Side-chain replacements in a minibinder against a Lactuca ATP-dependent DNA helicase

The starting design is a 71-residue minibinder that lays the fourth strand of its sheet alongside a strand of its target, an ATP-dependent DNA helicase from Lactuca, possibly represented here by a single domain. Nothing is measured in the laboratory: the structures are predicted, and each effect is judged by how the prediction model scores the interface.

Target sequence: MSDNIDDFDLPKINENVNLEYGVFLEVQEECSVVIEPEHLQAQAFLNLEQKFTYNEIMRHVNNDIPGVFFIDGPGGTRNTFLYKALLANIRSCGHIALATASSGVVANNMPGGRTAHSRFKLPINLKNNSVCKISRQSGITQLLWTAKVIIWDKASMAKRHALEAVVRTMKDITGVMLPFGGKIMVLGGDFKQVLLIVRHGTRAQSVNSSI

Starting binder sequence: MSVTIERQEGGRTLEAFAPPLNDDDPSVVLVLVWDKEDDELLAMVIITDPSLSVEEKANDGIDDYLEVARQ

The two are predicted to dock like this:
């Protein structure tokens, strides 16, 4: 009894889409984001402080060094140039840089931008123990694991449990026990009301721009 | 399992969130300090001492916030 009469390929169609590991749709979509030539030149419009931040982020990117960077921008749009310059230049080097924001309006200001809910698959009913709705074998997981930099504008406006869920999930995805799983994170927002603190031994100090 | 602790301070209830640690690799942890009643983020605290448990880091995050906020 060796017949293939019943082998219509309904399940195979879906599996074939997922079998090409390096061609997950989410990764392909990010690789197809158009790099605007004027964004490659946007670093010319950065002020001195922004240029310092740009250079430090690029140093971490180029040397594969983890870091969490905080971009203070209370209501100003000058940080859009910084994000555009970072995205264009990192992407032009063949890396994946993810543009993310806490709202759709802000996300639309960045090429390839998505909301944090869409990017991280945040659950609708966030709780203090929530995790992102991301399976380990999904294209979203591959995307987040592969990304060199994640920019999250207006991160200071994220709901409490959303931020906590992303912190947990990035550690789960990478298996690295560093903040956000050791990713290079660029967090934008109004951090004047939020203290950024680094403890050195028994002594705590506030810092201005990165940890 | 992440840790959330509460402390009453000066008429406020502060909450500190610390993500779980791998006991075999207890590295740098980001502690988030919240005002519980206002649901407001007050501080992001980096604690690098590998000898501290996740609960100790959460408590220390609150202490660090209070120390810096007094300045």
């Amino acid at each position: 009894m060796s017949d293939n009469i019943d082998d219509f390929d309904l399940p195979k169609i879906n599996e074939n889409v997922n079998l090409e590991y390096g061609v997950f749709l989410e990764v392909q979509e990010e690789c197809s984001v158009v790099i605007e030539p004027e964004h490659l030149q946007a670093q010319a419009f950065l002020n001195l402080e922004q240029k310092f931040t740009y250079n430090e982020i690029m140093r971490h990117v180029n040397n594969d060094i983890p870091g969490v960077f905080f971009i203070d921008g209370p209501g100003g749009t000058r940080n859009t140039f910084l994000y555009k310059a970072l995205l264009a230049n990192i992407r032009s080097c063949g890396h994946i840089a993810l543009a993310t924001a806490s709202s759709g309006v802000v996300a639309n200001n960045m090429p390839g931008g998505r909301t944090a809910h869409s990017r991280f698959k945040l659950p609708i009913n966030l709780k203090n123990n929530s995790v992102c709705k991301i399976s380990r074998q999904s294209g979203i997981t591959q995307l987040l694991w592969t990304a060199k930099v994640i920019i999250w504008d207006k991160a200071s406006m994220a709901k409490r449990h959303a931020l906590e869920a992303v912190v947990r999930t990035m550690k789960d995805i990478t298996g690295v026990m560093l903040p956000f799983g050791g990713k290079i994170m660029v967090l934008g927002g109004d951090f004047k009301q939020v203290l950024l603190i680094v403890r050195h031994g028994t002594r705590a100090q506030s810092v201005n721009s990165s940890i | 399992m992440s840790v959330t602790i509460e402390r009453q301070e000066g008429g406020r209830t502060l909450e500190a969130f610390a993500p779980p640690l791998n006991d075999d690799d207890p590295s740098v942890v980001l502690v988030l300090v919240w005002d519980k009643e206002d649901d407001e983020l007050l501080a992001m605290v980096i604690i690098t001492d590998p000898s501290l448990s996740v609960e100790e880091k959460a408590n220390d995050g609150i202490d660090d916030y209070l120390e810096v906020a007094r300045q």

Binder L42, M44 and I46 form backbone hydrogen bonds with target L195, I197 and R199. From the binder helix, Y65 and V68 cover target L195, while D60 and D64 form salt bridges with target R199. The binder sheet also meets a target helix, where binder E15 pairs with target R160, and binder F17 and W34 contact target E164. Each trial modifies the best design so far, called the parent sequence, and is compared with it. All replacements are in the binder.

Trial 1 makes the replacement T4G, which is inferior by the score. T4 lies in the first strand and has no stable target contact, and the variant cannot be placed reliably on the target. Contacts do not explain the loss, but the β-branched threonine may support the sheet better than flexible glycine does.

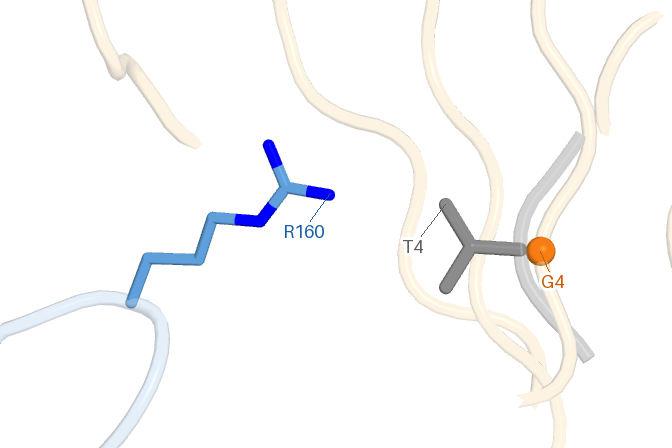
T4G near target R160, with the variant laid onto the parent's pose, the old side chain in gray, the new residue in orange and the target in blue. Each close-up shows one of several predicted models, with close polar atoms joined by dashes; the text follows the consensus of the predictions, so the two can differ.

Trial 2 combines V28I/D39L/L42V, and the modelled interaction gets much weaker. In the parent sequence, V28 in the third strand and D39 in the fourth only graze target M177 and R160, respectively, while L42 pairs its backbone with target L195. The prediction finds no dependable arrangement for the variant, and the loss cannot be assigned to any one replacement.

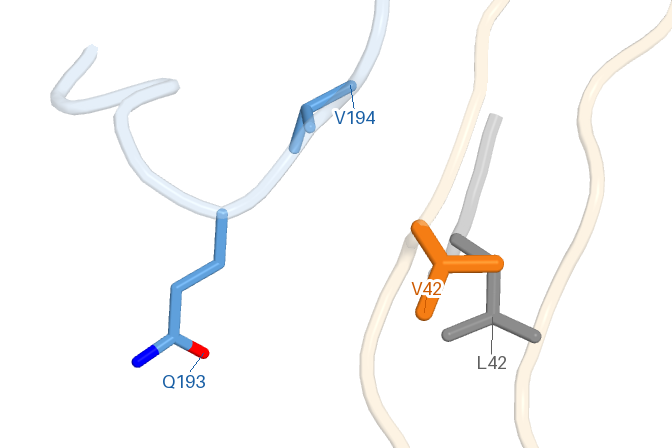
L42V beside target Q193 and V194.

Trial 3 introduces E15D/L21F/T48D, and the result is superior by the score. In the second strand, the shorter D15 keeps the salt bridge to target R160. Loop residue L21 has no consistent partner, whereas F21 rests against target K171 and M177, whose long side chains offer nonpolar surface to a ring. In the fourth strand, T48 only brushes target R199, but D48 forms a backbone hydrogen bond with it and contacts target H200. Both the loop packing and the extended strand pairing could contribute, though neither is isolated here. All three replacements enter the parent sequence.

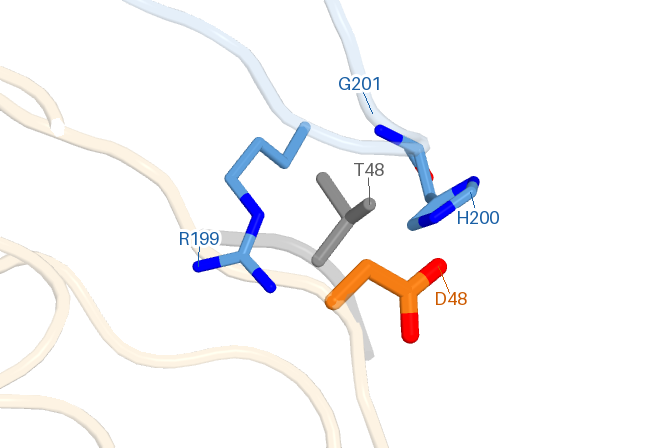
T48D with target R199, H200 and G201.

In trial 4, D64Y leaves the score essentially unchanged and is not retained. The helix aspartate lies against target I197 and forms a salt bridge with target R199. Tyrosine still lies against the arginine but loses the charge pairing, and the bridge from binder D60 also disappears. Either these bridges add little, or aromatic packing on the arginine makes up for them.

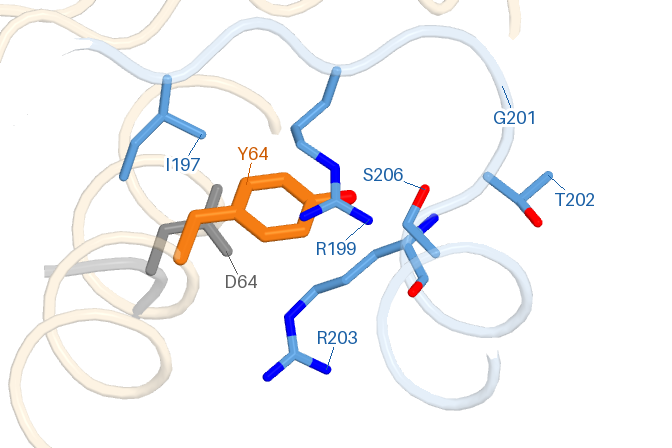
D64Y among target I197, R199 and neighbouring residues.

Trial 5 tests F17N, which is probably inferior by the score and is set aside. F17, in the second strand, spans E164 and R168 of the target helix, while asparagine reaches only E164. A small polar group presumably covers the aliphatic parts of these side chains less well. Binder D48 gains a backbone hydrogen bond to target G201, apparently without offsetting the change.

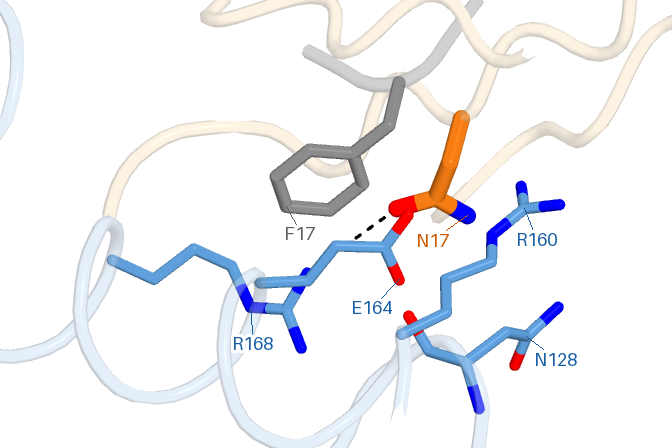
F17N facing target R160, E164 and R168.

With P19D in trial 6, the modelled interaction gets stronger. The second-strand proline sits against target V167 and K171, whereas aspartate contacts target R168 and K171 and forms salt bridges with both. Nearby, binder F21 gains contact with target V176, and binder L30 loses contact with target P179. Placing a carboxylate between two positive side chains is the likely benefit, although removing a proline from a strand may also help. D19 is carried forward in the parent sequence.

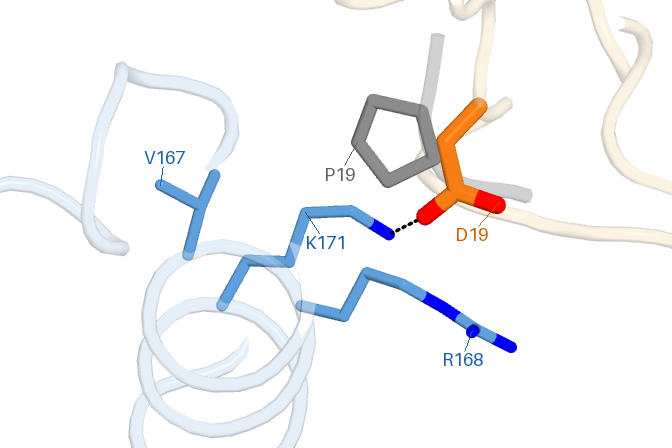
P19D with target V167, R168 and K171.

Trial 7, V68A, scores about level with the parent sequence, which keeps its valine. From the binder helix, V68 touches target L195 and I197, and alanine retains only I197. The lost contact seems dispensable, perhaps because binder A43 and Y65 also cover target L195.

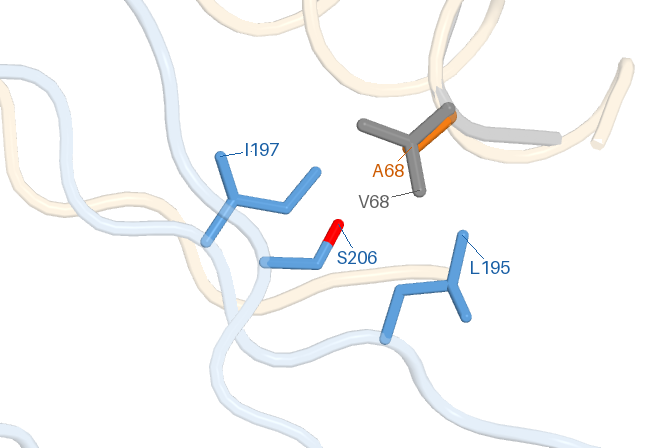
V68A near target L195, I197 and S206.

Trial 8 applies M1G/D64Y/V68A, with no appreciable effect on the score. Binder position 1 has no lasting target contact in either form. Y64 trades the aspartate's salt bridge to target R199 and contact with target A204 for packing against I197 and R199, while A68 only skims target L195 and I197. Binder I47 and D60 also disengage from the arginine. This face of the helix appears to tolerate some rearrangement, and the parent sequence stays as it is.

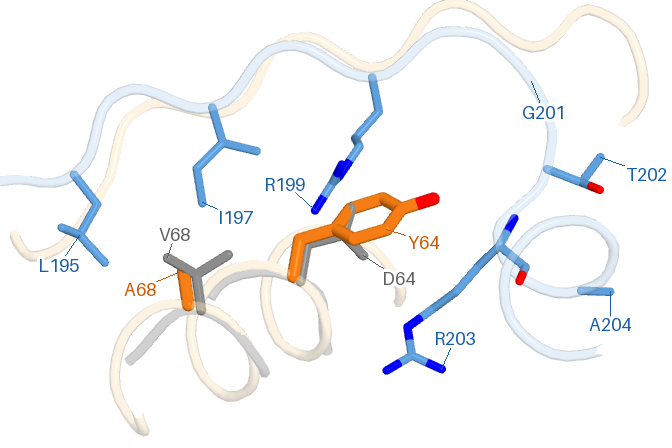
D64Y and V68A opposite target L195, I197, R199 and A204.

In trial 9, A43L/Y65A/V68W is far inferior by the score. In the fourth strand, L43 keeps the alanine's contact with target L195 and adds I197. In the helix, A65 gives up the tyrosine's contact with target L195, and W68 keeps L195 but loses I197. Binder F17 also parts from target R168. Redistributing so much bulk may spoil the fit between the binder's helix, its sheet and the target strand, but the individual effects are not separated.

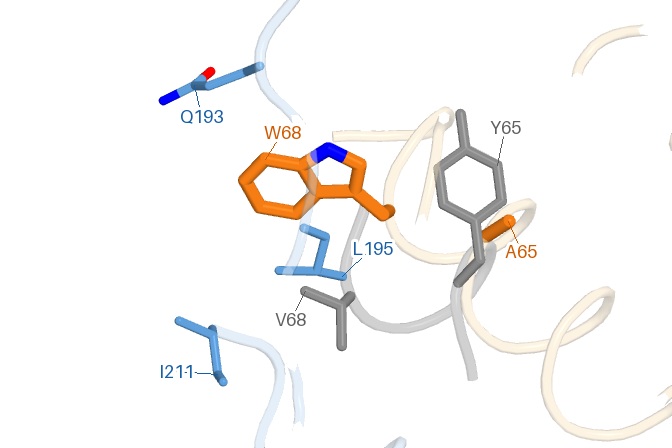
V68W and Y65A near target Q193, L195 and I211, with the parent binder laid onto the new pose.

Trial 10 makes L30V/I46A/L52H, and the modelled interaction stays about as strong. In the fourth strand, A46 preserves the backbone hydrogen bonds to target I197 and R199 but loses the isoleucine's packing against target L178, P179 and V198. In the third strand, position 30 shifts from target V167 to K171, M177, L178 and P179, so the valine may partly cover the vacated surface. Loop position 52 loses a marginal contact with target R199. The backbone hydrogen bond to target K171 passes from binder P20 to D19, and binder F21 exchanges target K171 and V176 for G175. The set is not adopted.

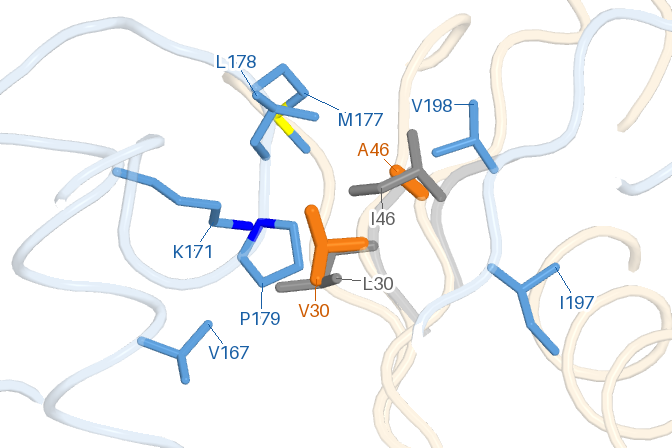
I46A and L30V with target V167, K171, M177, L178, P179 and V198.

Trial 11 introduces P20D/V28M/D64F, which greatly weakens the modelled interaction. In the second strand, D20 loses the proline's backbone hydrogen bond to target K171. M28 makes only glancing contact with target M177 and L178, where valine sits against M177. F64 lies on target R199 without a salt bridge, and binder I47 and D60 lose that arginine. Because D64Y causes similar losses without penalty, the replacements at 20 and 28 are the likelier causes, although phenylalanine is not tested alone.

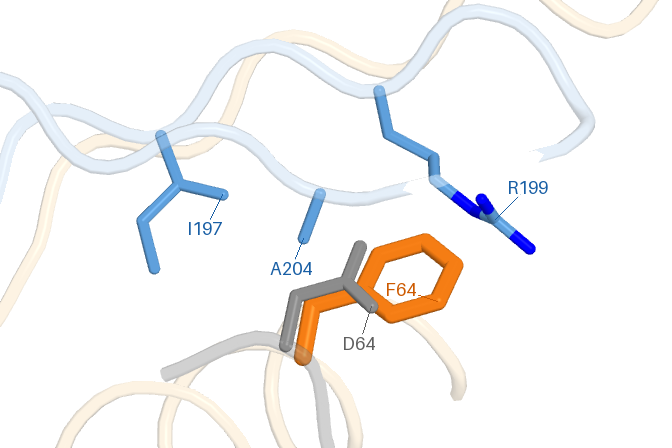
D64F beside target I197, R199 and A204.

T4W, in trial 12, is inferior by the score. Tryptophan lies against target R160, which threonine hardly reaches, but target K171 loses its packing with binder D19 and its hydrogen bond to the P20 backbone. Since both glycine and tryptophan do worse here, threonine may matter more for the shape of the sheet than for direct contact.

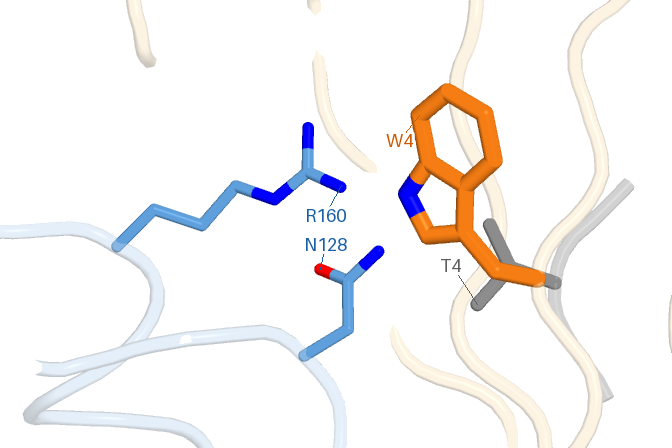
T4W near target N128 and R160.

Trial 13 tests F17Y, and the score holds roughly steady. Tyrosine keeps the ring against target E164 and hydrogen bonds to target R168 instead of packing against it, while binder D19 loses its salt bridge to that arginine. One polar interaction may simply substitute for another. Together with F17N, this suggests that the ring is the useful feature. The parent sequence keeps F17.

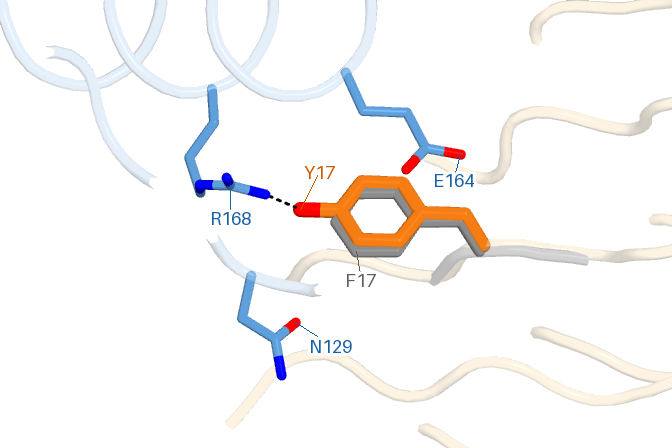
F17Y with target N129, E164 and R168.

In trial 14, I46E makes the modelled interaction far weaker. Backbone pairing with target I197 and R199 survives, but side-chain packing against target L178, P179 and V198 is lost. Binder L30 picks up target P179, and binder D19 no longer lies against target K171. Alanine loses the same packing in trial 10 at no net cost, albeit alongside other replacements, so the probable problem is a charged group in a nonpolar patch.

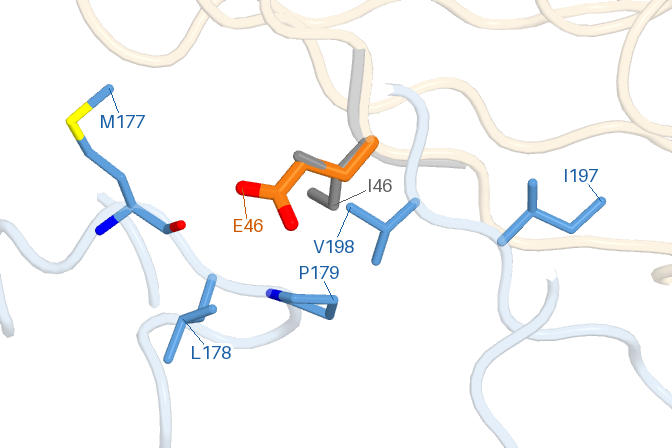
I46E among target M177, L178, P179, I197 and V198.

Trial 15 makes F21L, which is comparable by the score and is not kept. The phenylalanine reaches target K171, V176, M177 and L178, while leucine holds only the last two. Binder D23 gains a salt bridge to target K171 but approaches the like charge of target D172, and binder N22 takes over from V28 against target M177. Binder D19 and L32 also lose some packing. A smaller hydrophobic residue appears adequate as the loop adjusts.

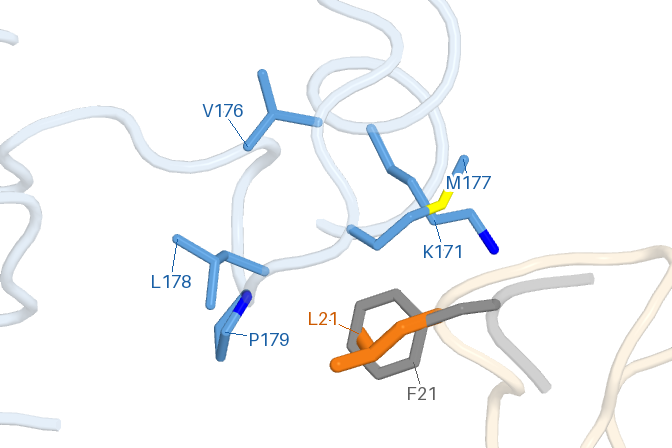
F21L against target K171, V176, M177, L178 and P179.

The best design overall is the parent sequence established in trial 6, carrying E15D/P19D/L21F/T48D. It is far superior to the starting design by the score, and its interface is predicted with confidence.

Final binder sequence: MSVTIERQEGGRTLDAFADPFNDDDPSVVLVLVWDKEDDELLAMVIIDDPSLSVEEKANDGIDDYLEVARQ

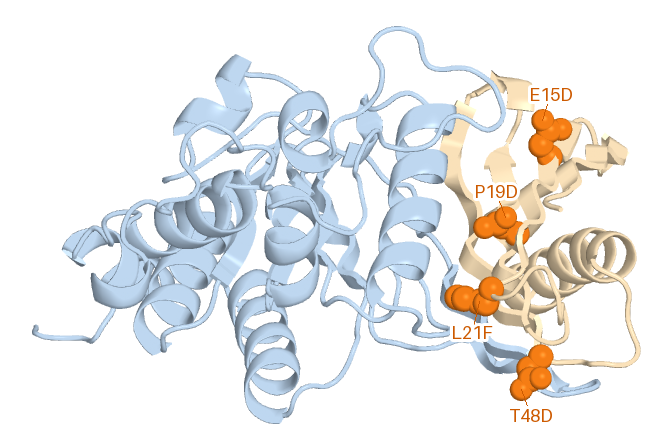
The final complex, with the target in pale blue, the binder in pale orange and the E15D/P19D/L21F/T48D side chains as orange spheres.

Against this target, the predictions favor a binder strand that pairs through positions 42, 44, 46 and 48 with the backbone of target L195, I197, R199 and G201. Nonpolar side chains at binder 44 and 46 meet the patch around target P179, and binder A43, V45, Y65 and V68 cover target L195 and I197. Along the target helix, the best-supported gain is an aspartate at binder 19 between target R168 and K171. It is accompanied by an acid at binder 15 for target R160, W34 and probably an aromatic ring at 17 for target E164, and a hydrophobic residue at 21 for target M177 and L178.

The predictions tolerate tyrosine at binder 64 and alanine at 68, without benefit. They disfavor glutamate at 46 and either glycine or tryptophan in place of T4. They also disfavor the combinations V28I/D39L/L42V, A43L/Y65A/V68W and P20D/V28M/D64F, within which the responsible replacements remain unresolved.